# An antibody Fv against a Thiothrix death-on-curing family toxin

The starting design was an antibody Fv modelled against a type II toxin-antitoxin system death-on-curing family toxin from Thiothrix, lying across a patch of helices and their neighboring loops. All structures and outcomes described here were computed, and none was tested by experiment. Residues are numbered sequentially along each chain, without an antibody numbering scheme.

Target: MMEFVLLTVEDVEYLHEQVLYPGELVGFAGDKSLAGVLARVENRLAYGLLSDVFELAATYAVVLAVGHVFNDGNKRTAFAAMNISLVLNGIEPTFDVMEAADLMVKAAQGHMDEPALAEWLRQQVYPTA

Starting design: VH: EVQLVQSGAEVKKPGESLKISCKASGYDFTYHLIGWVRQMPGKGLEWMGIIHPGKSITRYSPSFQGQVTISADKSISTAYLQWSSLKASDTAMYYCARDNPIYDYFDYWGQGTLVTVSS VL: DIQMTQSPSSLSASVGDRVTITCQASQDIIILLNWYQQKPGKAPKLLIYDSDDLQTGVPSRFSGSGSGTDFTLTISSLQPEDIATYYCQQSKLLFQLTFGQGTKVEIK

Structure prediction before any mutation:
């Protein structure tokens, strides 16, 4: 089994609070459950579907961006979770923040999936020689 | 227009082998899980196992581990369910279903393959 | 293994009645519960995912609720086309995507 450092509910709630702008709503949208959303990452791990840290980070980004767990800041929380999952697993992010933010928008629209985002992240950190 | 089209009904005798198919179209076969579900006559749905064709990962329900083989051929976007030696108790309807990889539900189902095993 | 127990196993109701089906998990599954409808002679169809989220195209008379171990599917006003068997399914343990035994709904 792969050994990754995973984000907890508390970790993601903290990230959510840090990315909100003044006047935005803290907390969960409707009947959403952050624990349920994060359990999907654990499911992918249990199936052996996460081959490296980039797939882990991309999965956090997509499930949080699409899942609409929070009232506000879903894409920003997804981006923060993606970055922190890389750092916690020994990868220093080296990608352009604006380019990554554009990919979060695409992911939330259903135009960027986990495999594509993982490959993009992988190429940013380990560019082909 | 996602579609899962299963092979036709089968009538078999105990001890015979069988391989039924589930041909996928309208999506990237390598991005989604395919699950197999058994429904015995008059009974409920039983999850048998899953395959991820892109990663070549297969997992079985404990009840079906060692009883069937699940496989896929990426070149023709087809998943398979296979018995080496059928029993009368294998008489059932068999469904394939595709997952939604974000929410882990079965969003598209095949039409079913009826397998009848009798002397 | 996570066992899923549905109640009742069958029911009869009149058109317009409120119908309630329950599903109990043998352990905490958070909200990772799906509901499927299977009409006679047809493949199952997803109605609700994550306990209470309606799939696109599902009539609003269907609703779900619950978390932890106790979940409910409600049909607020039963219609003739709702004759079916309904199944819950847990997706917390993807190695054991367990279904409930089903609830058959008929019209009186």
């Amino acid at each position: 089994m792969m050994e990754f450092v995973l984000l907890t509910v508390e970790d993601v709630e903290y990230l959510h609070e840090q990315v909100l702008y003044p006047g935005e709503l803290v907390g969960f949208a409707g009947d959403k459950s952050l624990a349920g959303v994060l359990a999907r990452v654990e499911n992918r791990l249990a199936y052996g579907l996460l081959s490296d840290v980039f797939e882990l980070a991309a999965t956090y980004a997509v499930v949080l961006a699409v899942g609409h767990v929070f009232n506000d800041g879903n894409k920003r929380t997804a981006f923060a979770a993606m970055n922190i999952s890389l750092v916690l697993n020994g990868i220093e992010p080296t990608f352009d923040v604006m380019e990554a933010a554009d990919l979060m928008v695409k992911a939330a629209q259903g135009h960027m999936d986990e495999p594509a985002l993982a490959e993009w992240l992988r190429q940013q950190v380990y560019p082909t020689a | 227009e996602v579609q899962l089209v299963q092979s036709g009904a089968e009538v078999k005798k105990p001890g015979e082998s069988l391989k039924i198919s589930c041909k996928a179209s309208g999506y990237d076969f390598t991005y989604h899980l395919i699950g197999w579900v058994r429904q015995m006559p008059g009974k409920g749905l039983e999850w048998m196992g899953i395959i991820h064709p892109g990663k070549s990962i297969t997992r079985y329900s404990p009840s079906f581990q060692g009883q069937v083989t699940i496989s896929a051929d990426k070149s023709i976007s087809t998943a398979y369910l296979q018995w080496s030696s059928l029993k009368a108790s294998d008489t059932a309807m068999y469904y394939c279903a595709r997952d939604n990889p974000i929410y882990d539900y079965f969003d598209y189902w095949g039409q079913g393959t009826l397998v009848t095993v009798s002397s | 293994d996570i066992q899923m127990t549905q109640s009742p196993s069958s029911l009869s109701a009149s058109v317009g009645d409120r119908v309630t089906i329950t599903c109990q998990a043998s352990q905490d599954i958070i909200i990772l519960l799906n509901w499927y409808q299977q009409k006679p002679g047809k493949a199952p169809k997803l109605l609700i995912y994550d306990s209470d989220d309606l799939q696109t195209g599902v009539p609003s008379r269907f609703s779900g609720s619950g978390s932890g171990t106790d979940f409910t599917l409600t049909i607020s006003s039963l219609q003739p086309e709702d004759i079916a068997t309904y199944y819950c399914q847990q997706s917390k343990l993807l190695f054991q995507l367990t279904f409930g035994q089903g609830t058959k709904v008929e019209i009186k």

CDR-H3 placed heavy I102 against target V62 and V66 and paired heavy D104 with target R44, while CDR-H2 covered the target loop around L49. CDR-L1 rested on target S33, A35 and G36, and CDR-L3 on target N43 and Y47. In CDR-L2, light D50 and D53 formed salt bridges with target R40 and K32, respectively.

## The central helices and the CDR-H2 loop

Round 1 combined heavy Y103R with light S91G. The tyrosine had rested against target V66, and the serine had grazed target N43. The variant was predicted to bind far more weakly than the starting design and had no reliable pose. A positive charge near the target's arginines or a loosened CDR-L3 could have been responsible.

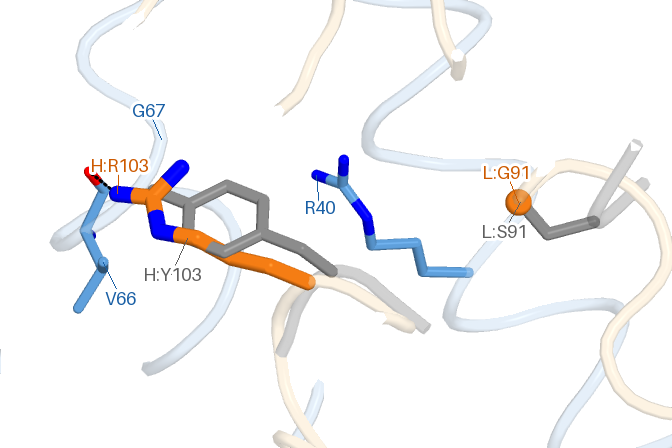
Heavy Y103R and light S91G near target R40, V66 and G67, with old side chains in gray, new ones in orange and target residues in blue. The close-ups each come from a single predicted structure, whose polar contacts are dashed; a bond that most other predictions lack is treated as absent in the text.

Round 2 tried light L32H, replacing a leucine that lay on target G36. The change was computed to be strongly unfavorable, and the new contacts could not be assigned. Glycine leaves a helix backbone exposed, and leucine probably covered that flat spot better than a rigid, polar ring could.

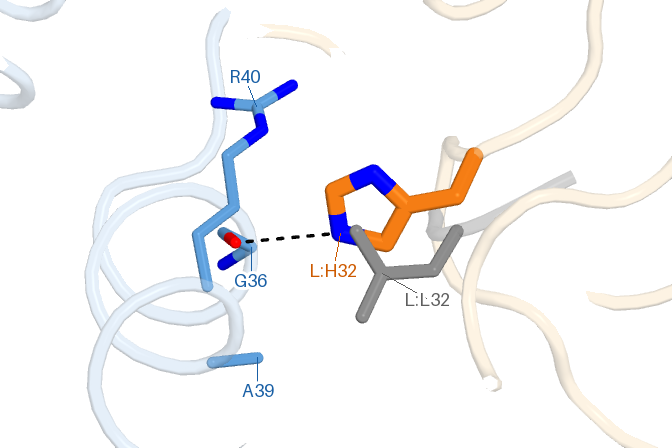
Light L32H beside target G36, A39 and R40.

Round 3 paired heavy K55R with light L94I. The lysine had touched target L49, hydrogen-bonded to S51 and formed a salt bridge with E55, while the leucine had lain against target N43 and Y47. The pair was predicted to weaken binding greatly, leaving the Fv's placement uncertain. Both changes preserved chemical class, which suggested that shape mattered at one or both sites.

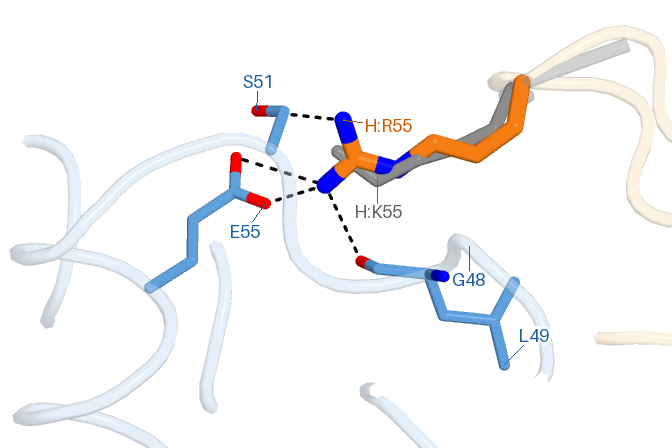
Heavy K55R with target G48, L49, S51 and E55.

In round 4, heavy K55L replaced the same lysine, and light S91T enlarged the serine near target N43. Predicted binding was again far weaker, with no dependable pose. Leucine can make neither of the lysine's polar contacts, although the threonine may also have contributed.

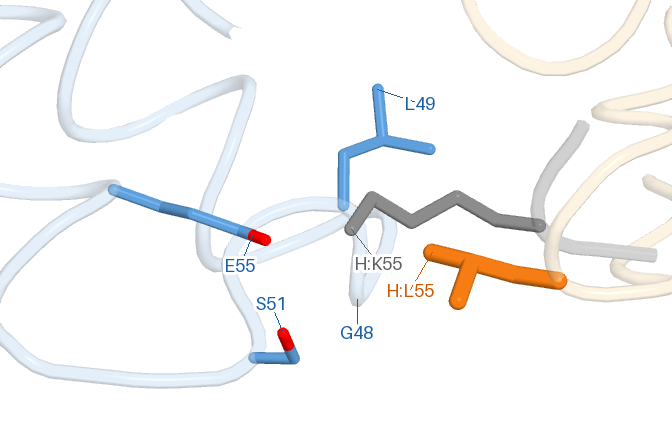
Heavy K55L with target G48, L49, S51 and E55.

## CDR-L2 and the target's basic patch

Round 5 introduced heavy I50L and light D50A. The isoleucine had made no consistent contact with the target, whereas the aspartate had paired with target R40. Together the changes were predicted to be very harmful, and no clear binding mode emerged. Loss of the salt bridge was a plausible cause, but an effect of heavy L50 within the Fv could not be excluded.

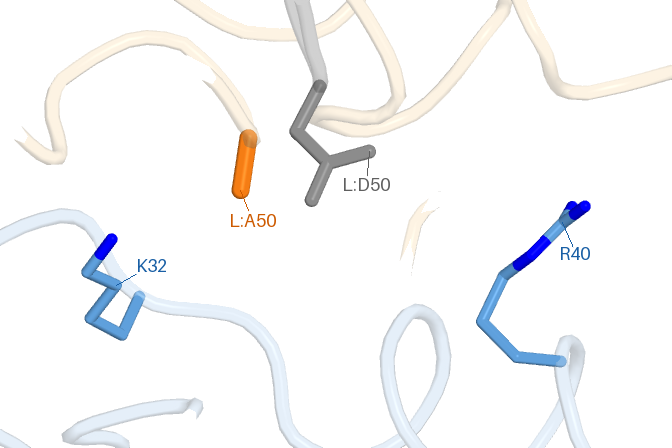
Light D50A near target K32 and R40.

Round 6 made light D50I and light D53N, replacing the partners of target R40 and K32. This variant was predicted to bind much more weakly and could not be placed reliably. Removing two negative charges probably left CDR-L2 poorly matched to the basic surface opposite it.

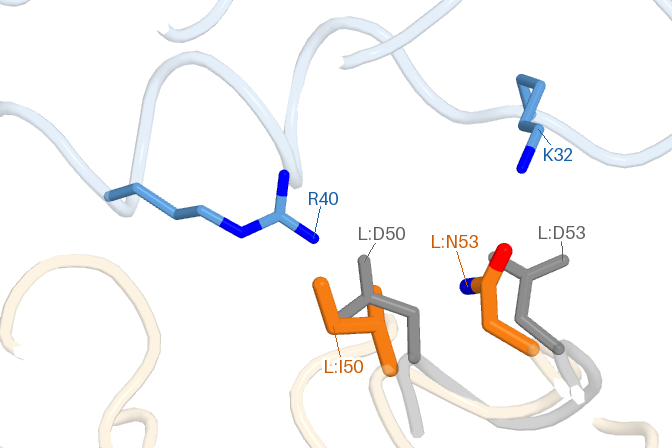
Light D50I and D53N near target K32 and R40, with the variant laid onto the earlier design's pose.

Round 7 combined light D50E, which lengthened the partner of target R40, with heavy I102L. The isoleucine had nestled against target V62 and V66 while its backbone hydrogen-bonded to R40. The combination was computed to be highly unfavorable, and its pose was uncertain. Charge and hydrophobicity were retained, so the acid's reach or the hydrophobic side chain's branching may have mattered.

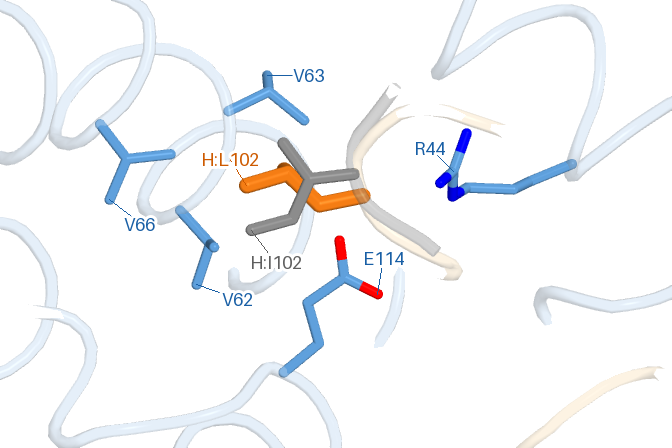
Heavy I102L among target R44, V62, V63, V66 and E114.

## Around target R44, Y47 and L49

Round 8 tested light L94M alone, at the leucine touching target N43 and Y47. It was predicted to weaken binding sharply, and no trustworthy contacts could be read. A longer, more flexible methionine may have fitted the target tyrosine less snugly than leucine did.

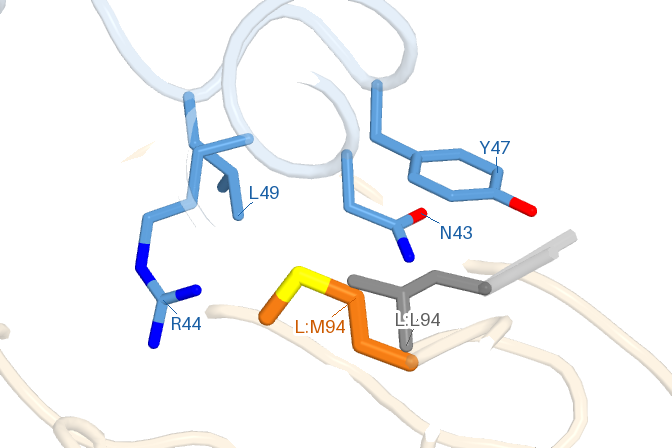
Light L94M with target N43, R44, Y47 and L49.

Round 9 changed that leucine again, as light L94Q, and added heavy D104E at the salt bridge with target R44. The computed effect was strongly unfavorable, with no settled pose. Glutamine may have been too polar for the aromatic contact, or glutamate too long for the salt bridge.

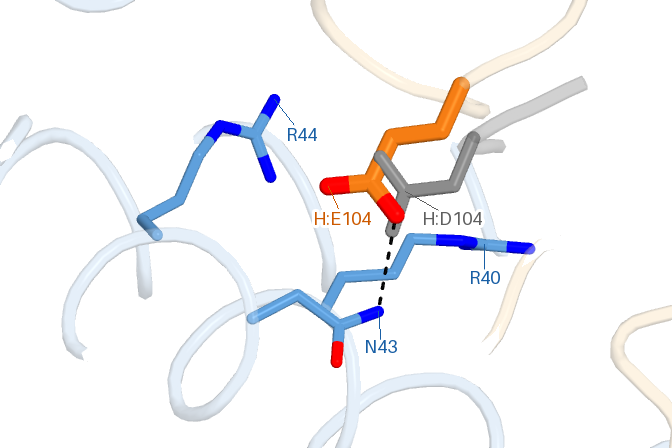
Heavy D104E near target R40, N43 and R44.

Round 10 made the single change heavy Y103T, removing the ring that had met target V66. The variant was predicted to bind far more weakly, and its position on the target was unresolved. Together with round 1, this suggested that the large aromatic side chain filled space at the interface or supported the shape of CDR-H3.

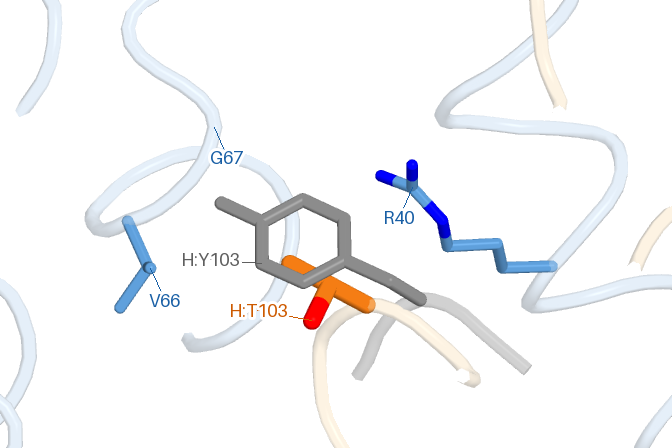
Heavy Y103T near target R40, V66 and G67.

In round 11, heavy K55S shortened the side chain that had reached target L49, S51 and E55. It was predicted to be very harmful and gave no reliable pose, so the starting design remained the best design so far. Serine probably could not replace lysine's combination of a long aliphatic stem and a charged tip.

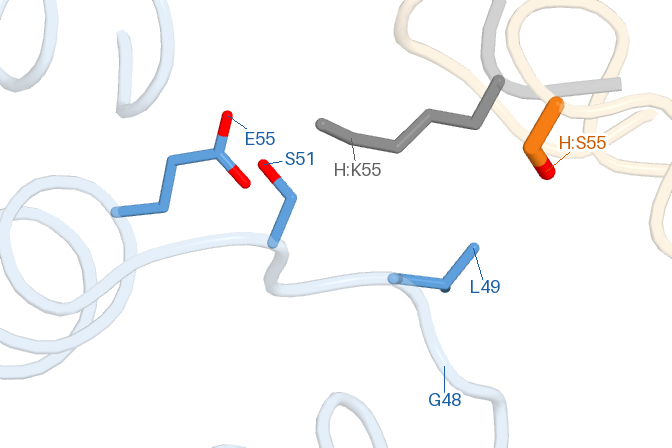
Heavy K55S with target G48, L49, S51 and E55.

## The light chain along the G36 helix

Round 12 tried light I31D, replacing an isoleucine that had leaned on target S33. The variant was predicted to bind more tightly and became the best design so far, so the change was carried forward. The new aspartate only brushed target D31, S33 and G36, and these contacts did not explain the gain. An acid may have suited the polar surroundings of target K32 and R40, despite the like charge of target D31.

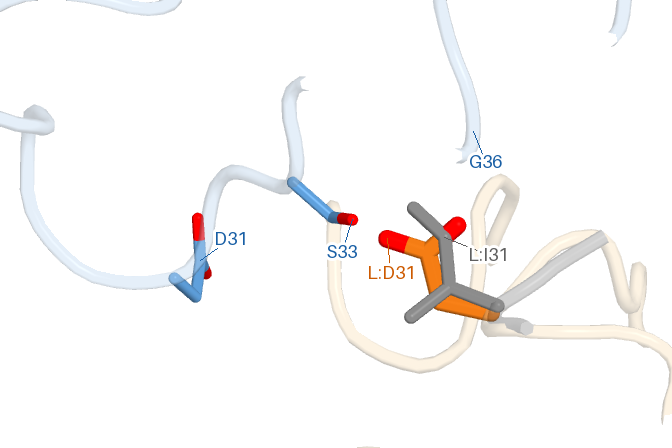
Light I31D beside target D31, S33 and G36.

Round 13 added light L32N, altering the leucine over target G36. Compared with the best design so far, it was predicted to weaken binding. The asparagine made only glancing contact with target G36 and R40, while heavy Y31 gained a hydrogen bond to target E114. That bond apparently did not offset the lost nonpolar packing.

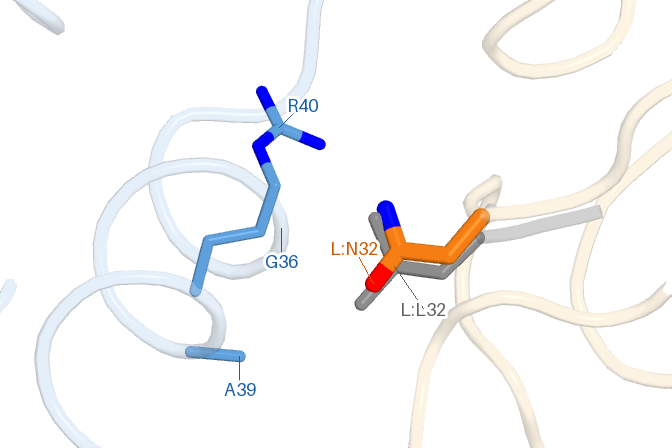
Light L32N beside target G36, A39 and R40.

Round 14 exchanged the same leucine for a larger hydrophobic residue with light L32F. This was computed to be very unfavorable, and the Fv had no clear placement. The three substitutions at this site suggested a narrow space over target G36, which rings crowded and asparagine filled poorly.

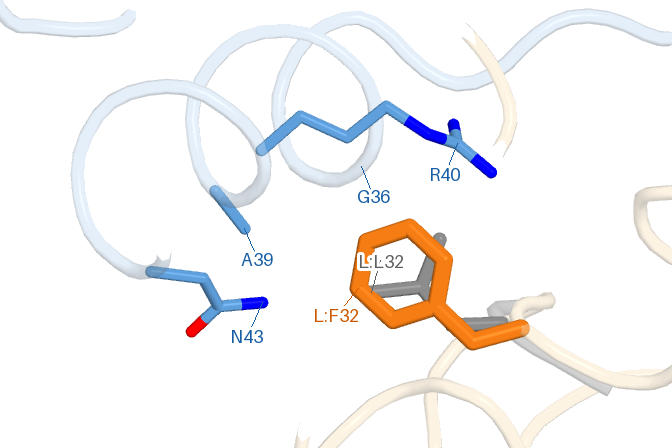
Light L32F beside target G36, A39, R40 and N43.

Round 15 made light L94P, at a leucine whose main contact was now target Y47. The variant was predicted to bind more weakly. Proline lay against target N43 and Y47, and light D52 gained a salt bridge with target K32, but heavy I102 lost its contact with target V66. A stiffer CDR-L3 may have shifted the Fv at the expense of that packing.

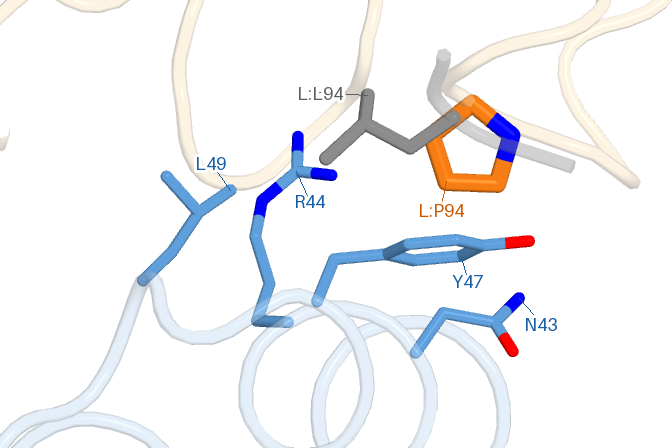
Light L94P with target N43, R44, Y47 and L49.

## CDR-H1 and the acidic edge

Round 16 combined heavy Y31R with heavy P101S. The tyrosine had covered target D113, E114 and P115, and the proline's backbone had hydrogen-bonded to target R44. The pair was predicted to be harmful and was not kept. Arginine touched target D113 and P115 and formed a salt bridge with D113, while serine retained the backbone bond. These contacts did not account for the loss, which may have come from a more flexible CDR-H3 or from the missing aromatic ring.

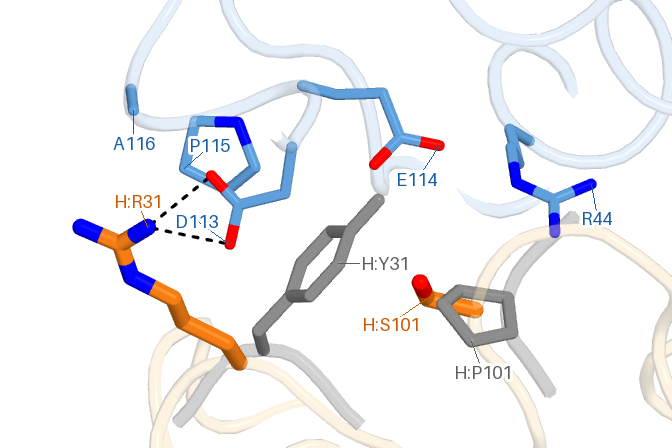
Heavy Y31R and P101S with target R44, D113, E114 and P115.

Round 17 paired heavy Y31H, at the same tyrosine, with light L93E, at a leucine that had only skimmed target N43 and Y47. The pair was predicted to strengthen binding, and both changes were kept. Histidine rested on target D113 and P115 and hydrogen-bonded to D113, while glutamate stayed in marginal contact with target N43 and Y47. The gain could have come from the new hydrogen bond, from added negative charge near a basic surface, or from both.

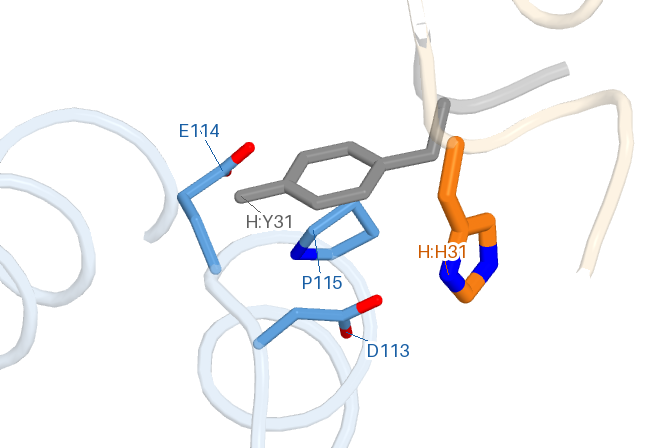
Heavy Y31H with target D113, E114 and P115.

## The interface as a whole

The best design overall carried heavy Y31H, light I31D and light L93E. It was predicted to bind far more tightly than the starting design, although confidence in its modelled interface was only moderate.

Final design: VH: EVQLVQSGAEVKKPGESLKISCKASGYDFTHHLIGWVRQMPGKGLEWMGIIHPGKSITRYSPSFQGQVTISADKSISTAYLQWSSLKASDTAMYYCARDNPIYDYFDYWGQGTLVTVSS VL: DIQMTQSPSSLSASVGDRVTITCQASQDIIDLLNWYQQKPGKAPKLLIYDSDDLQTGVPSRFSGSGSGTDFTLTISSLQPEDIATYYCQQSKELFQLTFGQGTKVEIK

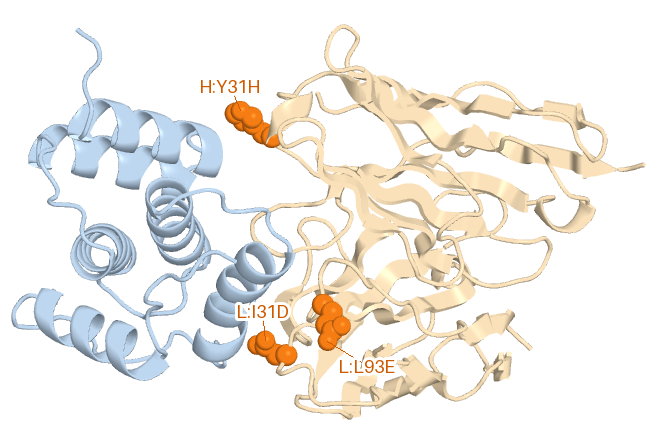
The final complex, with the target in pale blue, the binder in pale orange and side chains that differ from the start as orange spheres.

The predictions favored a binder that met this target's charges with well-placed partners: aspartates at light 50, light 53 and heavy 104 for target R40, K32 and R44, respectively, and lysine at heavy 55 for target S51 and E55. Of these, only the lysine was changed on its own. Backbone hydrogen bonds from heavy P101 and I102 also engaged the two target arginines.

For packing, the favored design kept branched aliphatic side chains, with light L32 on target G36, light L94 on target Y47 and heavy I102 on target V62 and V66. Tyrosine was preferred at heavy 103, perhaps for loop support, since it was not among the final direct contacts. At the edges, the predictions favored more polar residues: aspartate at light 31, and histidine at heavy 31 together with glutamate at light 93.

The predictions argued against rings or polar groups over target G36 and against removing salt-bridge partners. They also gave no support to seemingly conservative swaps at the main contacts, since every variant carrying one was predicted to bind far more weakly.